Scientist: The target is a PIN family toxin component of a toxin-antitoxin system from Nitrospirota.

Target sequence: MKVVIDCNIFISAGLNRGTCRDLIYELIEHHTVYFSPEIIEEYTVVINRPKFQKVPAFNLILQDLGTVAIIVKPVQLSFKLADPNDETYLATALTAKANVIITGNKKHFPLDEYEGVKILSPREFLDLL

Starting minibinder: MSRLDELREFLKGAAEKARRGELDIPEVRRLFVENFPELAPDPLVIALGFLALYFIQHAGEPADDMIEWYLRLVKKVNQ

Predicted starting complex, target first:
């Protein structure tokens, strides 16, 4: 599938073995992940916070994601969301014609679907496979 | 040649080698650090990898905006 993932999934995968780490390696092996400059910038800011500076898994996971990543330059949305970062995920997904945004924070998205892009949790995405 | 021109030509050349299988992303990063050490601060190692990936994927497309995006990140980290 063609997917966009939120930063919290990446952070969780770097900190712990669990659903988010399993998801990342499922994506690397069988799917395509889309990024934009704005998403990359968010990841860069977050992983360089002092509390995360000694987590080597972040670099390793991002290197592995880079093997299946496609970079797009998103077009601006015609509408707004409460969180500008969620707008970035959606703009990236619509530009890429992705199938899914995978997020740990579904409640940030008022709708379950936007122009054919479904909003799923990590568990919901894995249960579809 | 301007700094932007130097970066563009470096990244285009490295991306062509990478598309031929002659380099991988870690090697492109290493060569970038060697040639432009002041533009490769540790916090940006991942962003640099994604910049290289963009050049590999988007041959023949305008890329100066991606270089300028990356240079803005360098400026933010260095202040």
């Amino acid at each position: 599938m063609k997917v966009v993932i939120d930063c919290n999934i990446f952070i969780s995968a770097g900190l712990n073995r669990g659903t988010c780490r399993d998801l990342i390696y499922e994506l690397i092996e069988h799917h395509t992940v889309y990024f934009s400059p704005e998403i990359i910038e968010e990841y860069t800011v977050v992983i360089n916070r002092p509390k995360f500076q000694k987590v080597p898994a972040f670099n390793l996971i991002l290197q592995d994601l880079g093997t299946v990543a496609i970079i797009v330059k998103p077009v601006q949305l015609s509408f707004k969301l409460a969180d500008p970062n969620d707008e970035t995920y959606l703009a990236t997904a619509l530009t890429a014609k992705a199938n899914v945004i995978i997020t740990g924070n579904k409640k940030h998205f008022p709708l379950d679907e936007y122009e054919g892009v479904k909003i799923l949790s990590p568990r919901e995405f894995l249960d579809l496979l | 040649m301007s700094r932007l021109d130097e970066l563009r030509e470096f990244l285009k050349g490295a991306a062509e080698k990478a598309r031929r299988g002659e380099l991988d992303i870690p090697e492109v990063r290493r060569l970038f650090v060697e040639n432009f050490p002041e533009l490769a601060p540790d916090p940006l190692v991942i962003a640099l990898g994604f910049l290289a990936l963009y050049f590999i994927q988007h041959a023949g497309e305008p890329a100066d905006d991606m270089i300028e995006w990356y240079l803005r990140l360098v400026k933010k980290v260095n202040q």

Colleague: Every structure and outcome here is computed, with effects judged from interface scores rather than experiments.

Scientist: The first design swaps the binder's M to Q at position 66 and Y to F at position 70, both in helix 4. M66 rests against target P37 and K73, while Y70 has no regular partner.

Colleague: It ranks better and becomes the incumbent. Q66 only grazes those residues and F70 stays off the target, but binder P43, F50 and L73 gain contacts with target I47, G66 and T44. Two backbone hydrogen bonds go. The binder may sit differently, though neither swap can be credited alone.

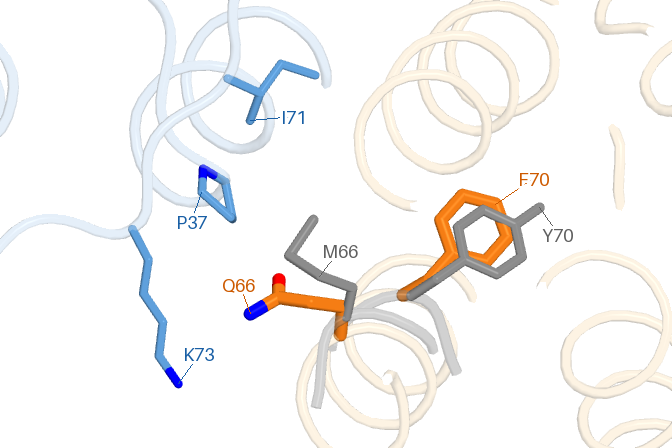
Positions 66 (M to Q) and 70 (Y to F) near target P37, I71 and K73, with old side chains gray, new ones orange and target residues blue. In every panel, a dashed line is a polar contact in that particular model; the text counts only contacts that most of the models share.

Scientist: What about R to I at position 29, in helix 2, and P to I at position 43, in helix 3? R29 brushes target Q63, and P43 lies against target I47 and N48.

Colleague: That ranks far worse. I29 has no partner, and I43 trades target N48 for T44. Proline's compact ring may suit this spot better than a branched chain.

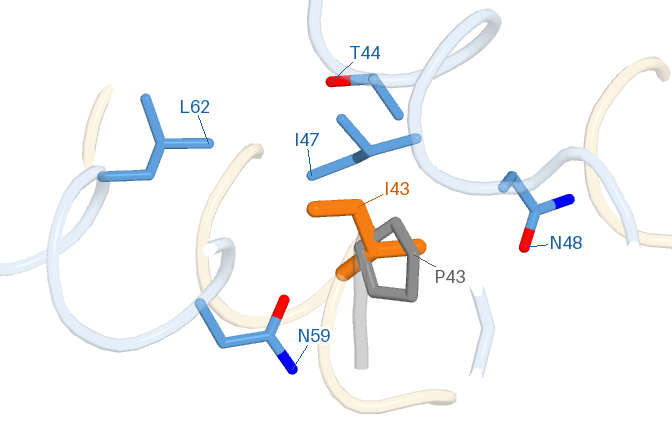
The P to I swap at position 43, near target T44, I47 and N48.

Scientist: Next come R to L at position 29, Q to F at 66 and W to F at 69. R29 and Q66 make glancing contacts. W69, in helix 4, covers target P37, I40 and E41, hydrogen-bonding to E41.

Colleague: The predicted effect is negative. F66 meets target P37, I71 and K73, but L29 loses Q63, and F69 loses I40 and the hydrogen bond. Phenylalanine lacks tryptophan's ring NH, which may matter here.

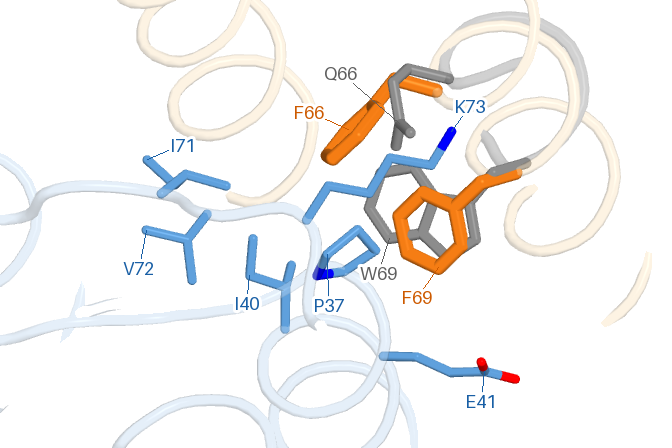
Positions 69 (W to F) and 66 (Q to F), near target P37, E41 and K73.

Scientist: And R to Y at position 29, P to Q at 43 and L to M at 53? Besides the R29 and P43 contacts, that involves L53 in helix 3, which touches target A69 and I71.

Colleague: It is far inferior by the score. Y29 finds no partner, and M53 keeps only I71. Q43 makes a backbone hydrogen bond to target N48 but leaves I47, so lost nonpolar contact may outweigh the new bond.

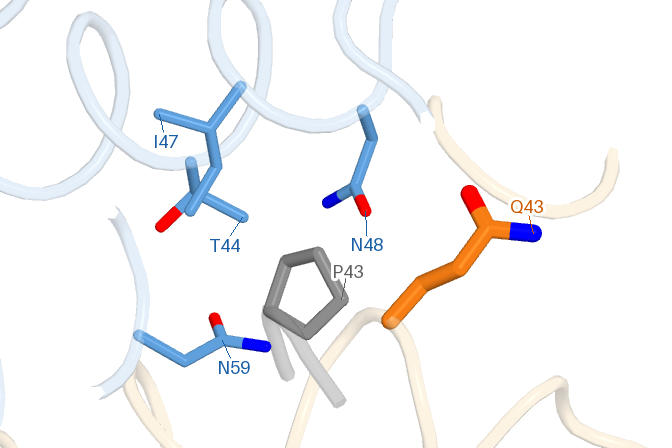
The P to Q swap at position 43, beside target I47 and N48.

Scientist: Consider I to V at position 46 and F to M at 50, both in helix 3. I46 meets target N59 and L62, while F50 nestles among target F35, I40, L62, L65, G66 and I71.

Colleague: It ranks about the same, so the incumbent stays. V46 adds Q63, while M50 gives up L65 and I71. Flexible, nonpolar methionine seems a tolerable filler for this hydrophobic patch.

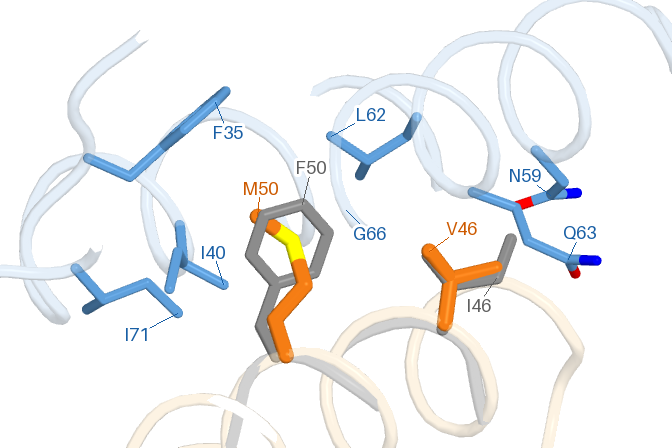
Positions 50 (F to M) and 46 (I to V), near target F35, I40 and L62.

Scientist: How about D to P at position 42, I to P at 46 and Q back to M at 66? D42 skims target N59, I46 contacts N59 and L62, and Q66 grazes P37 and K73.

Colleague: This is computed to be favorable and becomes the incumbent. P42 still skims N59, P46 adds Q63, and M66 settles against P37 and K73. Binder R29 now leans on target Q63, and F50 reaches A69, though L53 loses I71. The prolines may stiffen the start of helix 3, but their share isn't isolated.

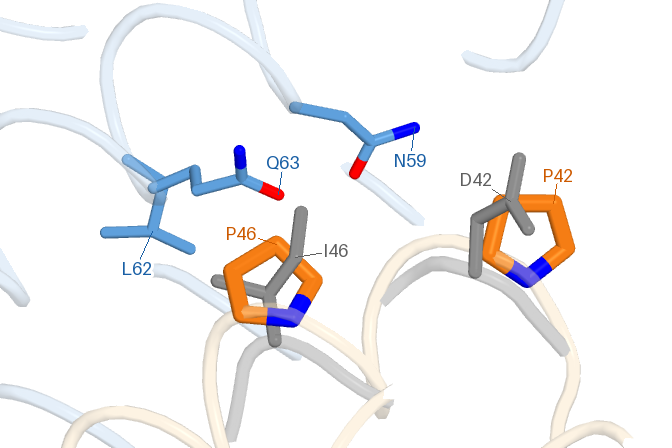
Positions 46 (I to P) and 42 (D to P), facing target N59, L62 and Q63.

Scientist: Take F to Q at position 50, M to Q at 66 and V to N at 77. F50 fills the hydrophobic patch, M66 touches target P37 and K73, and V77, in helix 4, brushes target T44 and N48.

Colleague: It ranks far worse, with no reliable placement on the target. An earlier incumbent carried Q66, so I suspect the polar amide at position 50, though N77 could contribute.

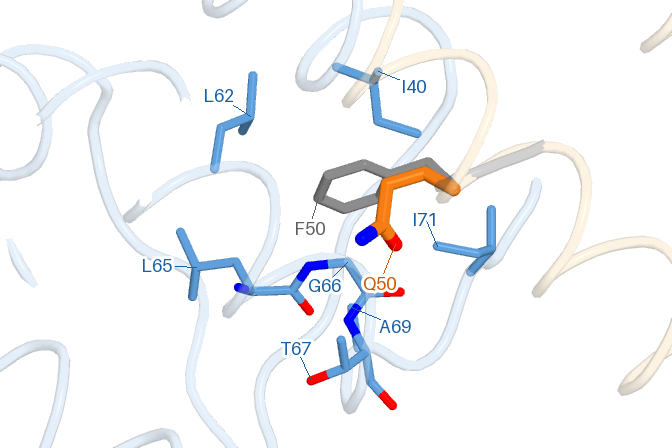
The F to Q swap at position 50, overlaid on the incumbent's pose near target I40, L62 and I71.

Scientist: What of R to F at position 29 and G to E at 49? R29 leans on target Q63, and G49, in helix 3, just reaches target G66.

Colleague: The pair is expected to hurt greatly. F29 loses Q63, and E49 only skims target L62, Q63 and G66. Binder P43, F50 and L53 all shed contacts, suggesting that a larger, charged residue at 49 disturbs the helix's fit.

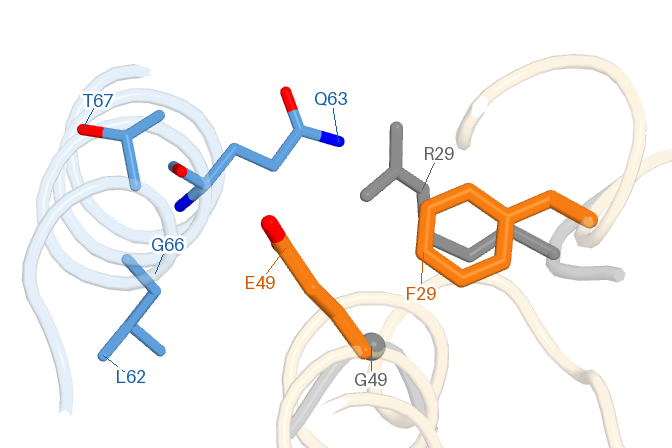
Positions 49 (G to E) and 29 (R to F), with target L62, Q63 and G66.

Scientist: Now A to E at position 47, Q to I at 57 and M to F at 66. In helix 3, A47 grazes target I40 and T44, and Q57 hydrogen-bonds to the backbone of target A69 and I71. M66 meets P37 and K73.

Colleague: The predicted effect is strongly negative, and the binding arrangement is uncertain. Isoleucine's side chain cannot make those hydrogen bonds, and glutamate brings charge near nonpolar I40. Either could be responsible.

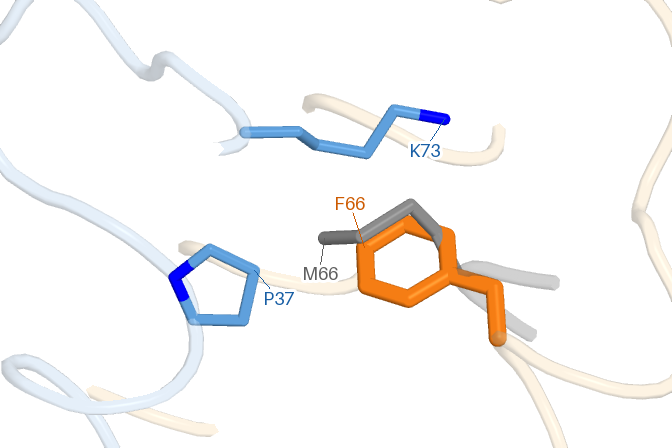
The M to F swap at position 66, overlaid on the incumbent's pose by target P37 and K73.

Scientist: Suppose we swap R to H at position 29, W to L at 69 and V to Y at 77. R29 contacts target Q63, W69 covers P37 and I40 and bonds to E41, and V77 brushes T44 and N48.

Colleague: That is much inferior by the score. Y77 touches N48, but H29 has no partner and L69 hardly reaches P37 and E41. Binder D65 and K76 lose their salt bridges, although E61 gains one with target K73. Leucine is probably too small to replace tryptophan.

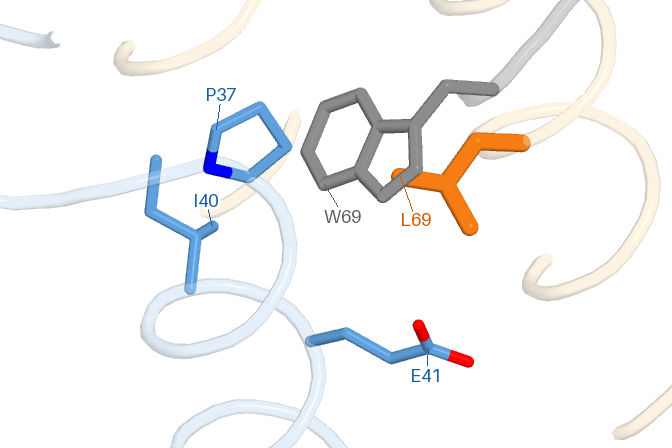
The W to L swap at position 69, near target P37, I40 and E41.

Scientist: And Q to W at position 57 with L to N at 73? Q57 bonds to the target backbone, and binder L73, in helix 4, lies against target E41 and T44.

Colleague: It ranks far worse and yields no trustworthy pose. Tryptophan cannot copy glutamine's pairing of donor and acceptor, and asparagine offers less nonpolar surface than leucine, so both are plausible causes.

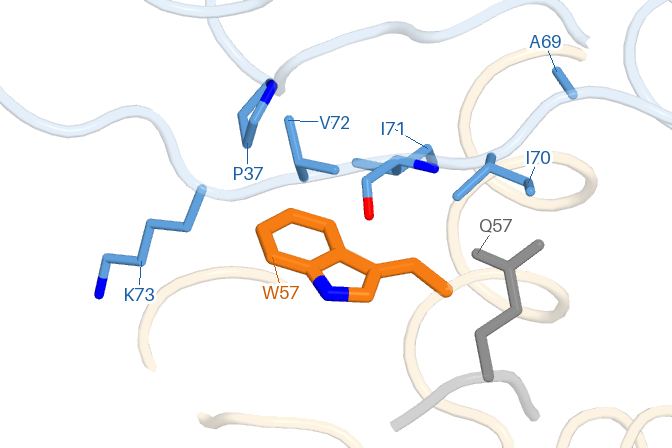
The Q to W swap at position 57, near target A69, I70 and I71.

Scientist: Next are R to Q at position 29, P to I at 46 and F to Y at 70. R29 touches target Q63, P46 touches N59, L62 and Q63, and F70 has no partner.

Colleague: They are computed to be highly unfavorable. Q29 loses Q63, I46 keeps only L62, and Y70 remains off the target. Two backbone hydrogen bonds return, but binder F50 loses target L62 and L65, and P43 loses I47. Nonpolar fit seems to count for more than those bonds.

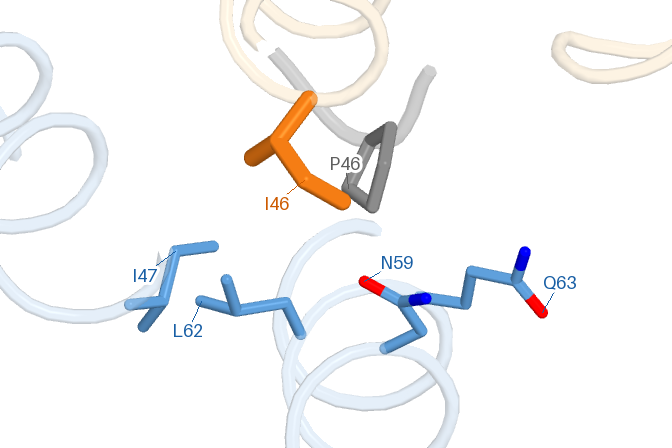
The P to I swap at position 46, near target N59, L62 and Q63.

Scientist: What about R to S at position 29, P to L at 43 and W to F at 69? Their present target partners are Q63; I47 and N48; and P37, I40 and E41, respectively.

Colleague: The combination is expected to hurt badly. L43 touches target I47 and Q53 and makes a backbone hydrogen bond to N48. However, S29 loses Q63, F69 loses I40 and its E41 bond, and binder Y54 loses its bond to target K73. Those polar losses may add up.

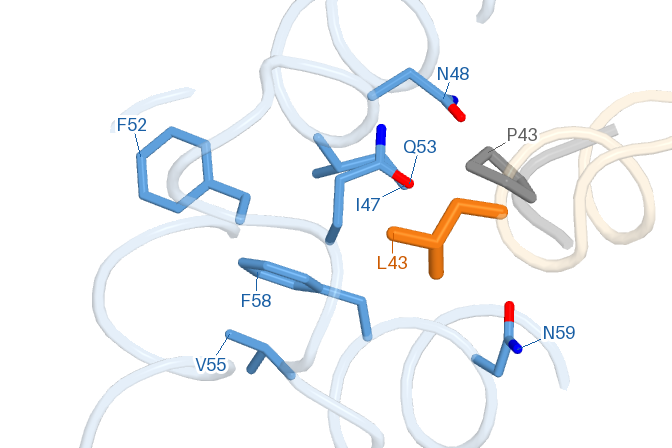
The P to L swap at position 43, near target I47, N48 and Q53.

Scientist: Then P to H at position 43, P to F at 46 and D to E at 65? The prolines contact target I47, N48, N59, L62 and Q63. D65, in helix 4, forms a salt bridge with target K73.

Colleague: It ranks much worse. H43 adds T44 and a hydrogen bond to N48, while F46 and E65 keep their partners. Binder R29 loses Q63, and Y54 its K73 bond. The contacts hardly explain so large a drop, so backbone rigidity may be involved.

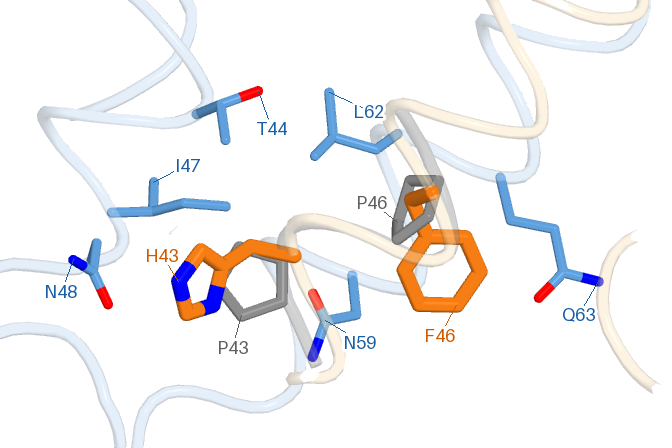
Positions 43 (P to H) and 46 (P to F), near target I47, N48 and L62.

Scientist: Consider R to Y at position 29, P to A at 43 and V to G at 77. R29 meets target Q63, P43 meets I47 and N48, and V77 skims T44 and N48.

Colleague: The predicted effect is sharply negative. A43 keeps its partners, but Y29 and G77 have none, and binder F50, W69 and L73 each lose an interaction. Glycine may loosen helix 4, and alanine lacks proline's backbone constraint.

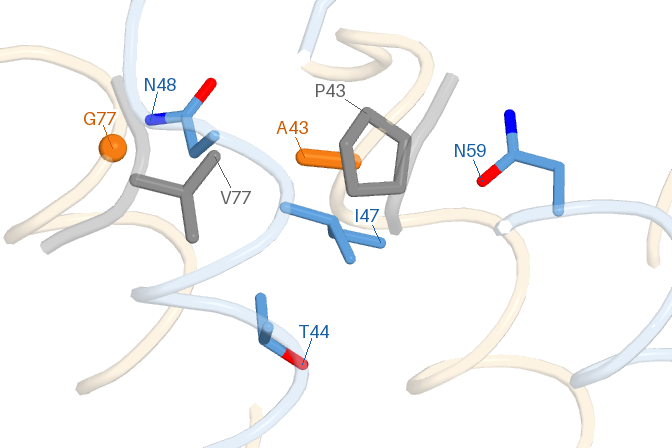
Positions 43 (P to A) and 77 (V to G), near target T44, I47 and N48.

Scientist: How do R to K at position 29 and V to I at 77 fare? R29 leans on target Q63, while V77 only grazes T44 and N48.

Colleague: They are about level by the score, and the incumbent stays. K29 touches Q63 lightly, while I77 rests against target T44, V45 and N48. Both preserve their chemical character, and a loss may offset a gain.

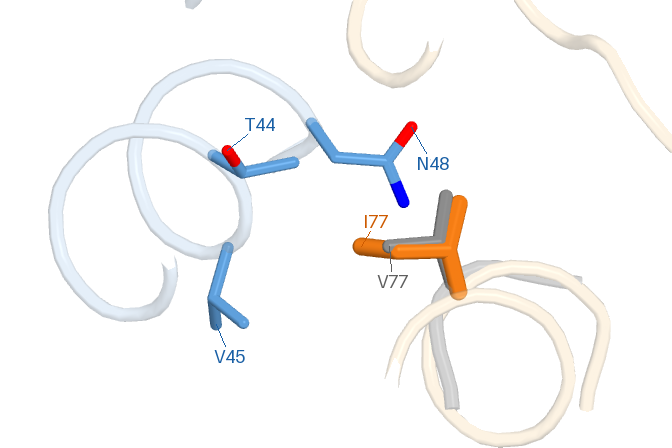
The V to I swap at position 77, beside target T44, V45 and N48.

Scientist: Take L to F at position 44, Q to M at 57 and V to T at 77. Binder L44, in helix 3, brushes target T44. Q57 bonds to the target backbone, and V77 skims T44 and N48.

Colleague: This is computed to be very unfavorable. F44 has no partner, and T77 just reaches N48. M57 touches target I70 but makes no hydrogen bonds, suggesting that glutamine's amide matters more than its length.

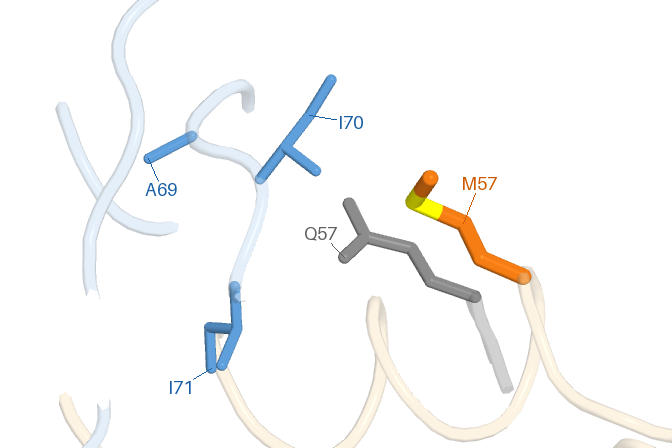
The Q to M swap at position 57, near target A69, I70 and I71.

Scientist: And Q to M at position 57, D to G at 65 and L to M at 73? Q57 bonds to target A69 and I71, D65 pairs with target K73, and L73 touches E41 and T44.

Colleague: It ranks far worse. M73 keeps its partners, but M57 and G65 have none, and binder W69 loses its E41 bond. Removing the polar anchors is the likeliest cause.

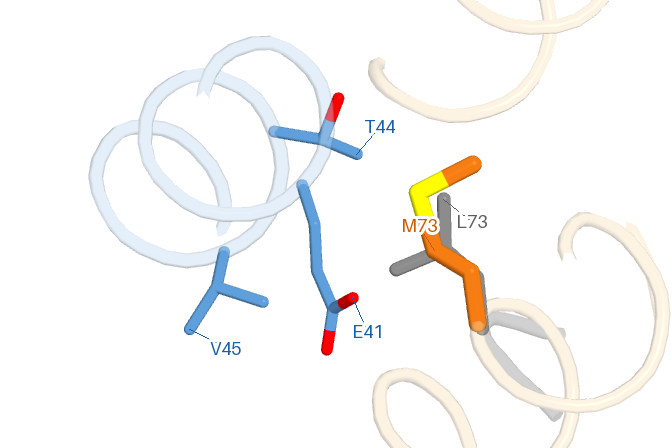
The L to M swap at position 73, near target E41, T44 and V45.

Scientist: Which design is best overall?

Colleague: The sixth, which ranks far better than the start and has a confidently predicted interface. It carries D to P at position 42, I to P at 46 and Y to F at 70.

Final sequence: MSRLDELREFLKGAAEKARRGELDIPEVRRLFVENFPELAPPPLVPALGFLALYFIQHAGEPADDMIEWFLRLVKKVNQ

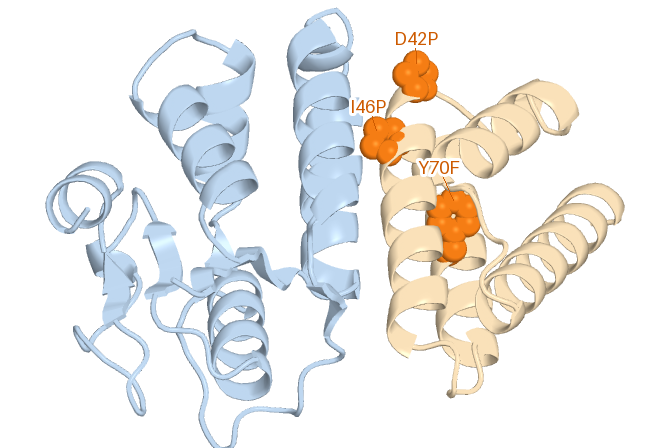
The final complex, with the target pale blue, the binder pale orange and side chains that differ from the start as orange spheres.

Scientist: What does this target want from a binder?

Colleague: The predictions favor a large nonpolar residue at binder position 50, F or perhaps M, in the patch around target F35, I40, L62 and I71. They favor prolines at 43 and 46, against target I47 and L62, and Q57 bonding to the backbone of target A69 and I71, supported by H58. Binder Y54, D65 and M66 surround target K73 with a hydrogen bond, a salt bridge and nonpolar contact. W69, L73 and K76 do likewise for target E41. Position 29 seems to prefer R or K, and 77 V or I.

Since the swaps came in groups, individual blame is tentative. Still, the predictions argue against polar residues at 50, glutamate at 47 or 49, smaller side chains at 69, and replacing P43 or Q57.